A tryptophan lies on a strand of the target, a DUF551 domain-containing protein from Enterobacterales, where it shares the binding site with a phenylalanine and a polar loop. The binder is an antibody Fv, with heavy (HC) and light (LC) chains. Every structure and binding outcome here is computed, not measured.

Target sequence: MNWTSVKFKMPETTKMISWFIVNTAKGVGVTTYSPLDGFSTTVFIDNSEYHGVEVTHWIPIPPPPAE

Starting design: VH: EVQLVESGGGLVQPGGSLRLSCAASGFTFSSYKMNWVRQAPGKGLEWVGEIGTKADEYTTHYAESVKGRFTISRDDSKNSLYLQMNSLKTEDTAVYYCARPLTPLEILIGLARYIDPWGQGTTVTVSS VL: DIVMTQTPLSLSVTPGQPASISCKSSQSLLLFKELNRLNWVLQKPGQSPQRLIYEASKRASGVPDRFSGSGSGTDFTLKISRVEAEDVGVYYCMQERSLLTFGQGTKLEIK

Here is the predicted structure of the unmutated complex.
Amino acid sequence: MNWTSVKFKMPETTKMISWFIVNTAKGVGVTTYSPLDGFSTTVFIDNSEYHGVEVTHWIPIPPPPAE
Amino acid sequence: EVQLVESGGGLVQPGGSLRLSCAASGFTFSSYKMNWVRQAPGKGLEWVGEIGTKADEYTTHYAESVKGRFTISRDDSKNSLYLQMNSLKTEDTAVYYCARPLTPLEILIGLARYIDPWGQGTTVTVSS
Amino acid sequence: DIVMTQTPLSLSVTPGQPASISCKSSQSLLLFKELNRLNWVLQKPGQSPQRLIYEASKRASGVPDRFSGSGSGTDFTLKISRVEAEDVGVYYCMQERSLLTFGQGTKLEIK
């Protein structure tokens, strides 16, 4: 899996809300992206919620493991 | 495999003290908030308290019924969670479980399906 | 604290018949308007609790498909399409949106 910098490109999606793995100054976590608003600045790292956090890089959520 | 094993339960008199331990394995213990939950005989599950990670400065929260008497701590180098119980009362008699919540990432990538982070419990009896 | 309210508190069911348990939270359990931080947990007699449902509607591994969860936000339902003898126990809803709190439990018995 490779990180994509937000300076290179943003996610390309038609969904109004999509989840991504993200890199931030607070660490690696998850947040949502929408084409209208971009990445949320609220990021979940482990079980902690961080606000006012800028996303620098992203990875798509991988498909779940096969059963 | 996520495993949580509680120990340290026993019989203690009112006013006494007891220290419970929870040994964790199968996950990166230091990355997760941890919880104590208890169940008095014939009663429902009751949350006791929570301790955060190092990134959260090990912040603790307690149920009102135990605040000031119980202290949660952790040793990340030993993958261990602790509950120090002081000034014990008969109403503290219960089976004590350690547990952790699922994370948003575990849910999103489908790993949560295989995680049931409950221990077997350890029994504390507070009786004259 | 988020308060969880279960109904009914006791349920007696003829084998093969459906059962339904309701859980309401005092605050929304949605994370980012999408992830419901709601679990259903079963405690069989003499056993530790075990997770049945996570994220309101997803079954844990090994849970039969006769168990289904539904609902979002503040109102949630656990359904058992055909109750079997092995389903006896106490069912709890548990939220993990903020700390951990539990409903009062619903004791399921066979008539």

Numbering runs sequentially along each chain, and residues without an HC or LC label belong to the target. At the start, CDR-L1 covers that aromatic pair, Trp19 and Phe44, while CDR-H3 stretches from Asp46 and Asn47 across Ile21, Val30 and Ile61 to Glu67.

The first candidate, HC L111S with HC R113H, ranks about level with the start, which remains the incumbent. HC Leu111 only grazes Pro65 and HC Arg113 forms a salt bridge with Glu67, whereas neither replacement holds a steady contact. These interactions appear dispensable.

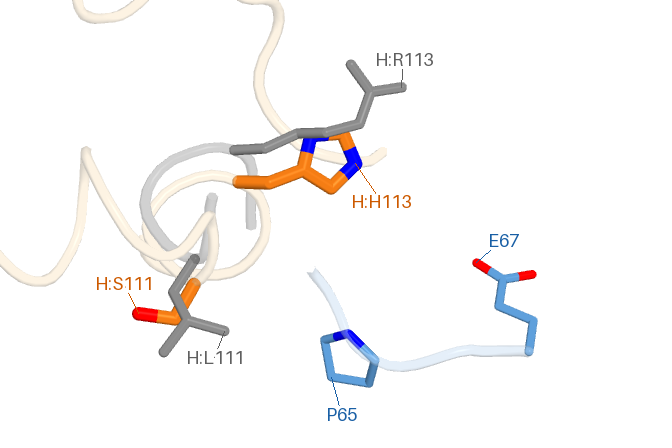
HC R113H and HC L111S near Pro65 and Glu67, with old side chains gray, new ones orange and target residues blue. Here and below, any dashes link polar atoms that lie close in one sampled model; the discussion ignores those that don't recur across predictions.

HC A55D leaves the ranking essentially unchanged. Alanine and aspartate alike just brush Tyr50 from CDR-H2, so the added charge finds no evident partner.

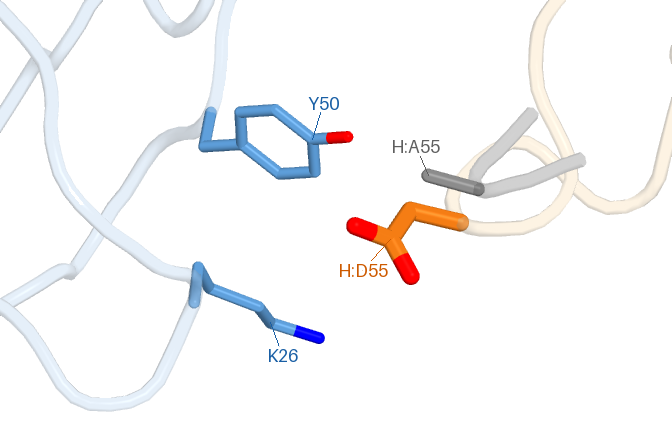
HC A55D with Lys26 and Tyr50.

Together, HC A55L and LC L31I rank higher and become the incumbent. HC Leu55 settles against Ile45 and Tyr50, which alanine could not, while LC Ile31 keeps leucine's contact with Phe44 and adds Trp19. Both plausibly bury more nonpolar surface, and the gain cannot be assigned to either alone.

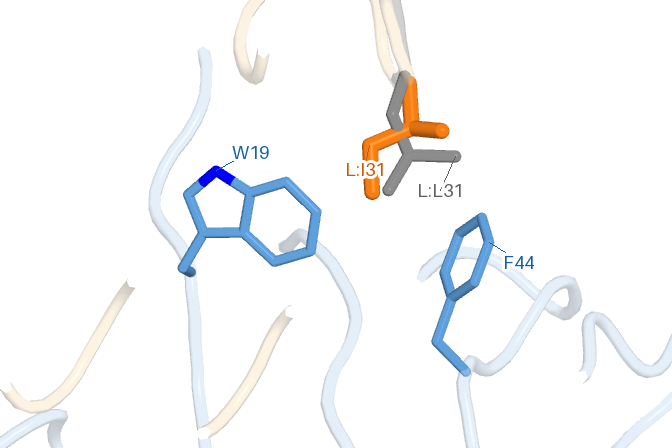
LC L31I with Trp19 and Phe44.

With HC Y32F and HC P104Y, the design is about as likely to bind, by the model, and neither swap is kept. HC Phe32 sits more snugly against Asp46 than tyrosine does, and HC Tyr104 takes over proline's contact with Phe44. Asn47 gains contacts from HC Lys33 and HC Thr103, without net benefit.

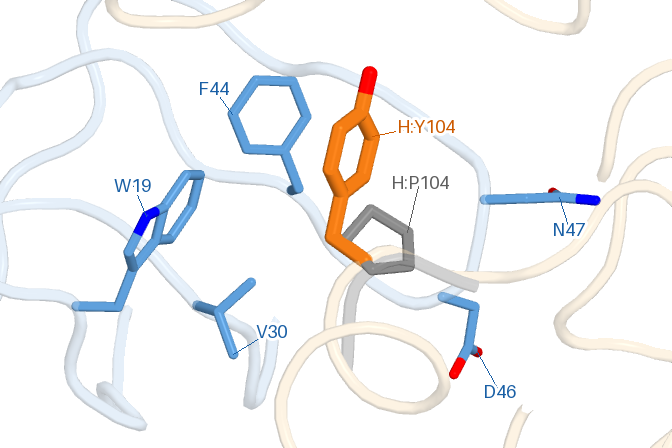
HC P104Y with Trp19, Val30, Phe44, Asp46 and Asn47.

HC L55K plus LC I31L is predicted to destabilize the complex. HC Lys55 only skims Lys26, Ile45 and Tyr50, giving up leucine's packing, while LC Leu31 still reaches both Trp19 and Phe44. A positive charge may sit poorly on a largely nonpolar patch beside another lysine, though the two swaps are not separated here.

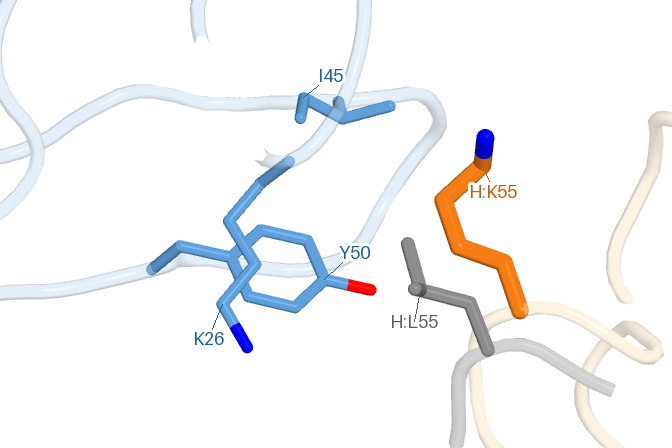
HC L55K with Lys26, Ile45 and Tyr50.

The candidate carrying HC L105P and HC I109V ranks lower. HC Pro105 keeps Val30 but trades Ile21 for Phe44, and the shorter HC Val109 loses Pro62. The pose shifts, and a new salt bridge from LC Lys33 to Asp37 comes with lost contacts at Trp19, Asp46 and Asn47. Shorter side chains and proline's restricted backbone may together unseat CDR-H3.

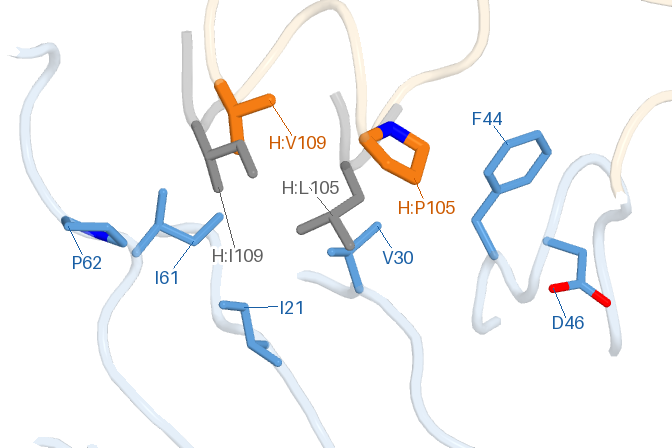
HC L105P and HC I109V with Ile21, Val30, Phe44 and Pro62.

LC F32M ranks far higher and is carried forward. Like phenylalanine, methionine lies against Trp19, Thr32, Thr42 and Phe44 of the target, though it lets go of Ser40. Its flexible, unbranched chain may fit this surface more comfortably than a rigid ring. Elsewhere, Asn47 gains a backbone hydrogen bond with HC Lys33 and exchanges HC Pro101 for HC Thr103 as a packing partner.

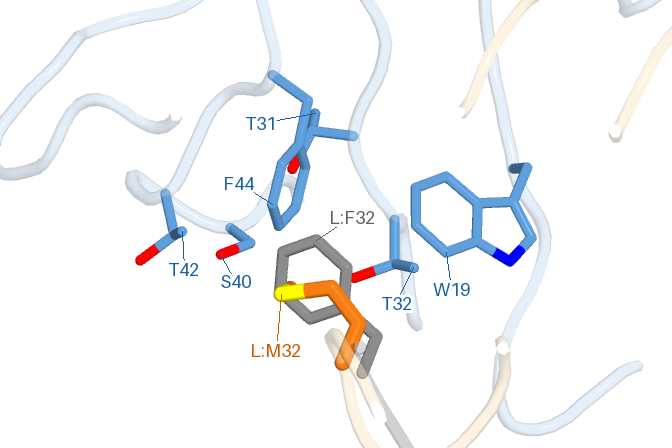
LC F32M with the target's Trp19, Thr32, Ser40, Thr42 and Phe44.

HC I109T with LC M32I makes binding less likely, by the model. HC Thr109 still meets Pro62, but LC Ile32 no longer reaches Thr42, and the contacts around Asn47 rearrange. Isoleucine is shorter than methionine and branches near the backbone, which could spoil the fit, although this pair alone cannot show which swap is responsible.

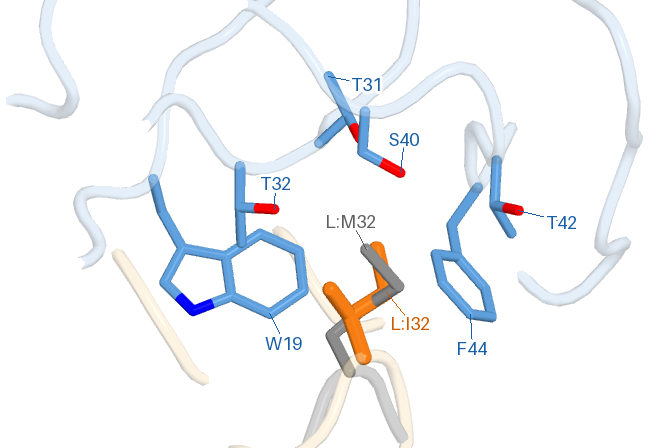
LC M32I with the target's Trp19, Thr32, Thr42 and Phe44.

HC L55V ranks alongside the incumbent, so leucine stays. Valine has only a glancing contact with Tyr50, and neighbouring HC Asp56 loses its hydrogen bond to Ser48. Close packing at HC position 55 therefore seems to count for little in this background.

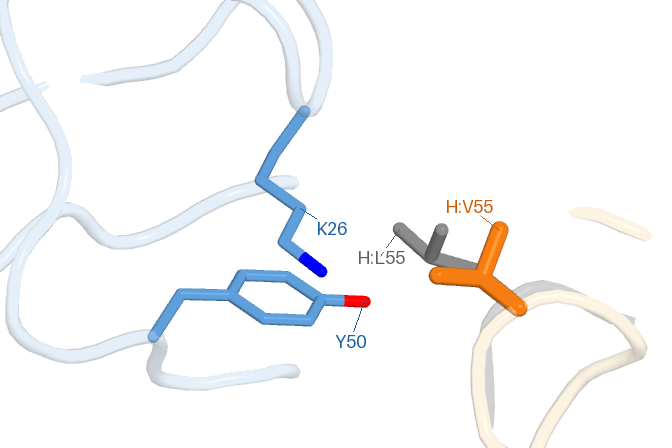
HC L55V with Lys26 and Tyr50.

On its own, HC I109T is predicted neither to stabilize nor to destabilize the complex appreciably, and is set aside. Threonine, branched like isoleucine, preserves the contact with Pro62. This points to LC M32I as the likely liability in the earlier pair.

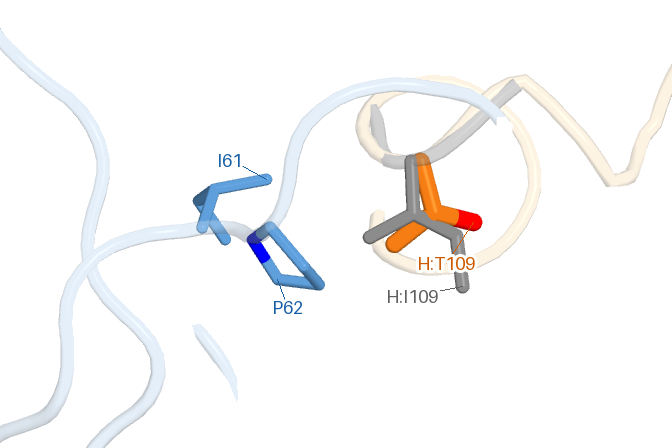
HC I109T with Ile61 and Pro62.

The swap LC E34F ranks far lower. Both side chains rest on Ile17, while across the interface Asn47 changes partners, from HC Lys33 and HC Thr103 to HC Leu102 and LC Arg37. These contacts do not explain so large a drop.

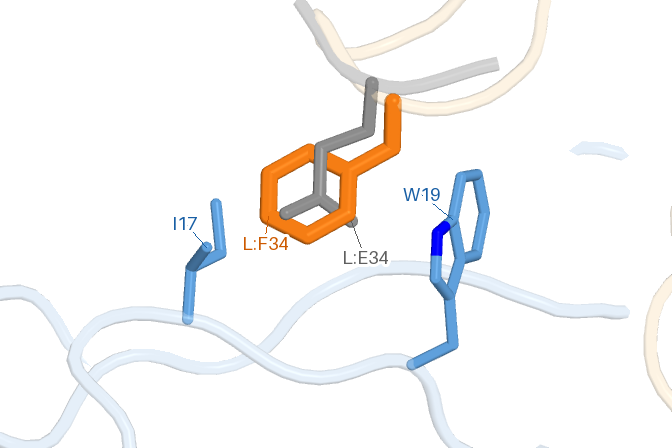
LC E34F with Ile17 and Trp19.

LC I31W is predicted to destabilize the complex severely. The new tryptophan touches Trp19 and Phe44 just as isoleucine does, so no lost partner accounts for the result. An indole may simply be too bulky for a space that accommodates a compact aliphatic side chain.

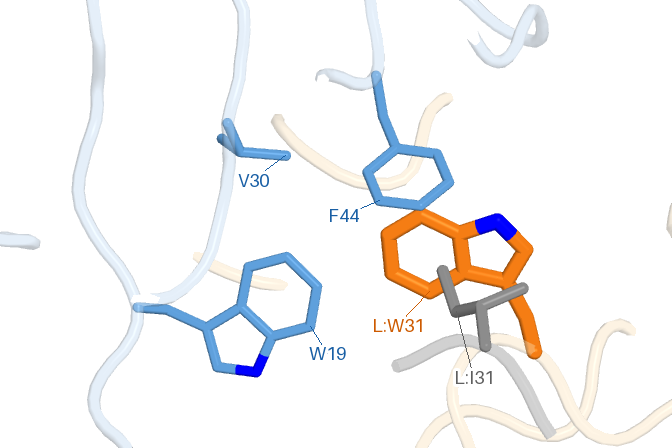
LC I31W with Trp19, Val30 and Phe44.

After HC D56N the ranking holds steady, and the incumbent keeps its aspartate. Asparagine makes the same hydrogen bonds to Ser48 and Tyr50, suggesting that a neutral polar group serves as well as a charged one.

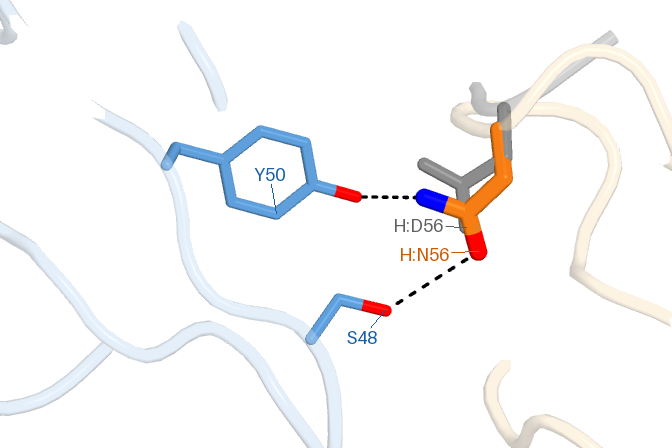
HC D56N with Ser48 and Tyr50.

HC T103S is more likely to bind, by the model, and becomes the incumbent. Serine retains threonine's contacts with Asp46 and Asn47, and HC Pro101 gains a backbone hydrogen bond to Asn47. Removing a methyl group may let CDR-H3 settle more easily against this polar loop. Meanwhile HC Asp56 leans onto Tyr50 and releases Ser48, and HC Leu108 loses Val30.

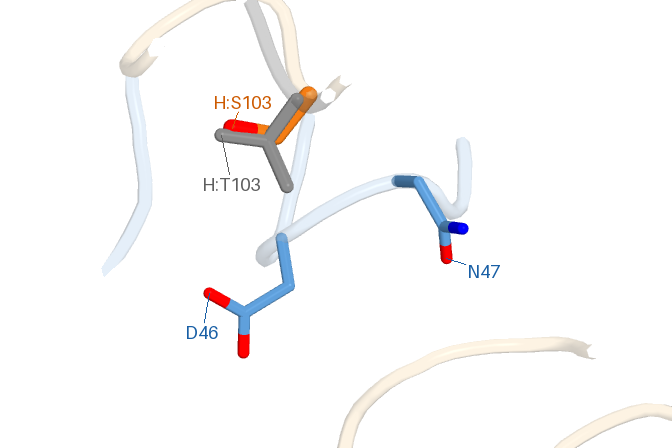
HC T103S with Asp46 and Asn47.

HC S103Y ranks far lower. The model cannot place this candidate reliably on the target, so its contacts are unknown. Given serine's seat against Asp46 and Asn47, a large ring probably has too little room.

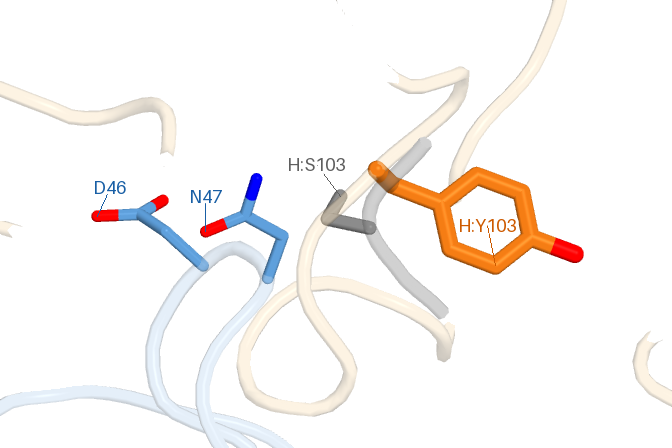
HC S103Y, laid onto the earlier design's pose, with Asp46 and Asn47.

Combining HC L55W with LC M32F is predicted to destabilize the complex. HC Trp55 adds Lys26 to the contact with Tyr50, but HC Asp56 loses its hold on that tyrosine. LC Phe32 regains Ser40, and HC Arg113 pairs with Glu67. The loss agrees with the earlier preference for methionine over phenylalanine, though the tryptophan may contribute too.

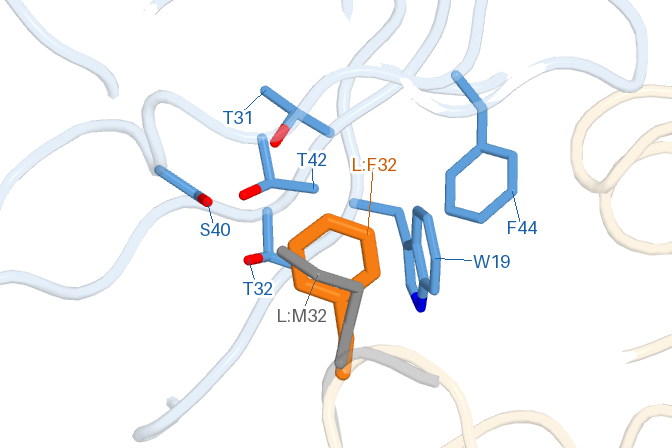
LC M32F with the target's Trp19, Thr32, Ser40, Thr42 and Phe44.

LC M32Q with LC A60F ranks about even with the incumbent and does not replace it. LC Gln32 gives up Thr42, keeps the other packing partners, and hydrogen bonds to the target's Thr32 and Ser40. LC position 60, in CDR-L2, has no lasting target contact with either side chain. Glutamine resembles methionine in length and flexibility, and its polar bonds may offset the lost packing.

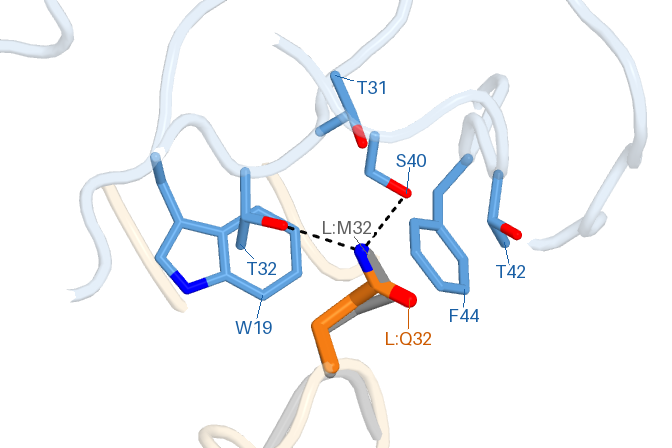
LC M32Q with the target's Trp19, Thr32, Ser40, Thr42 and Phe44.

The best design overall carries HC A55L, HC T103S, LC L31I and LC F32M. It ranks far higher than the start, and its interface is predicted with confidence.

Final design: VH: EVQLVESGGGLVQPGGSLRLSCAASGFTFSSYKMNWVRQAPGKGLEWVGEIGTKLDEYTTHYAESVKGRFTISRDDSKNSLYLQMNSLKTEDTAVYYCARPLSPLEILIGLARYIDPWGQGTTVTVSS VL: DIVMTQTPLSLSVTPGQPASISCKSSQSLLIMKELNRLNWVLQKPGQSPQRLIYEASKRASGVPDRFSGSGSGTDFTLKISRVEAEDVGVYYCMQERSLLTFGQGTKLEIK

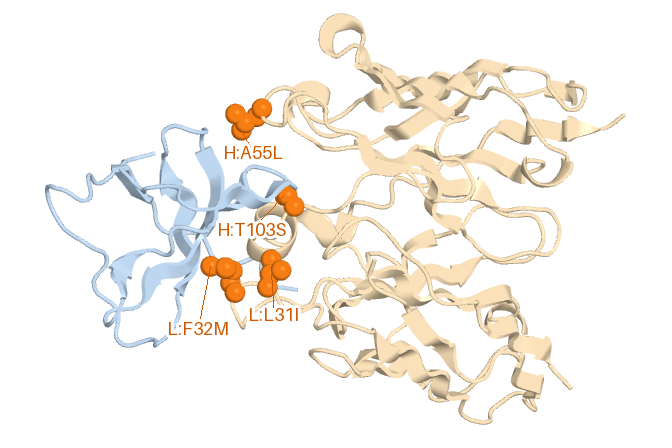
The whole final complex, with the target pale blue, the binder pale orange and side chains that differ from the start as orange spheres.

The predictions favor a binder that covers Trp19 and Phe44 with moderately sized side chains. At LC position 31 that means a compact aliphatic residue such as isoleucine. At LC position 32 it means a flexible, unbranched one, with methionine preferred and glutamine apparently tolerated. HC Pro104, HC Leu105, HC Leu108 and LC Leu35 complete the nonpolar cover and extend it to Ile21, Val30 and Ile61, while LC Glu34 is worth keeping beside Ile17 and Trp19.

At Asp46 and Asn47, the model favors a small residue, HC Ser103, surrounded by hydrogen bonds from CDR-H1 and HC Pro101. The Tyr50 edge is more permissive, accepting leucine or valine at HC position 55 and aspartate or asparagine at HC position 56, and the salt bridge to Glu67 appears optional. The predictions argue most strongly against aromatic rings at LC positions 31, 32 and 34 and HC position 103. Lysine or tryptophan at HC position 55 and proline at HC position 105 also warrant caution, though each appears only in a paired swap.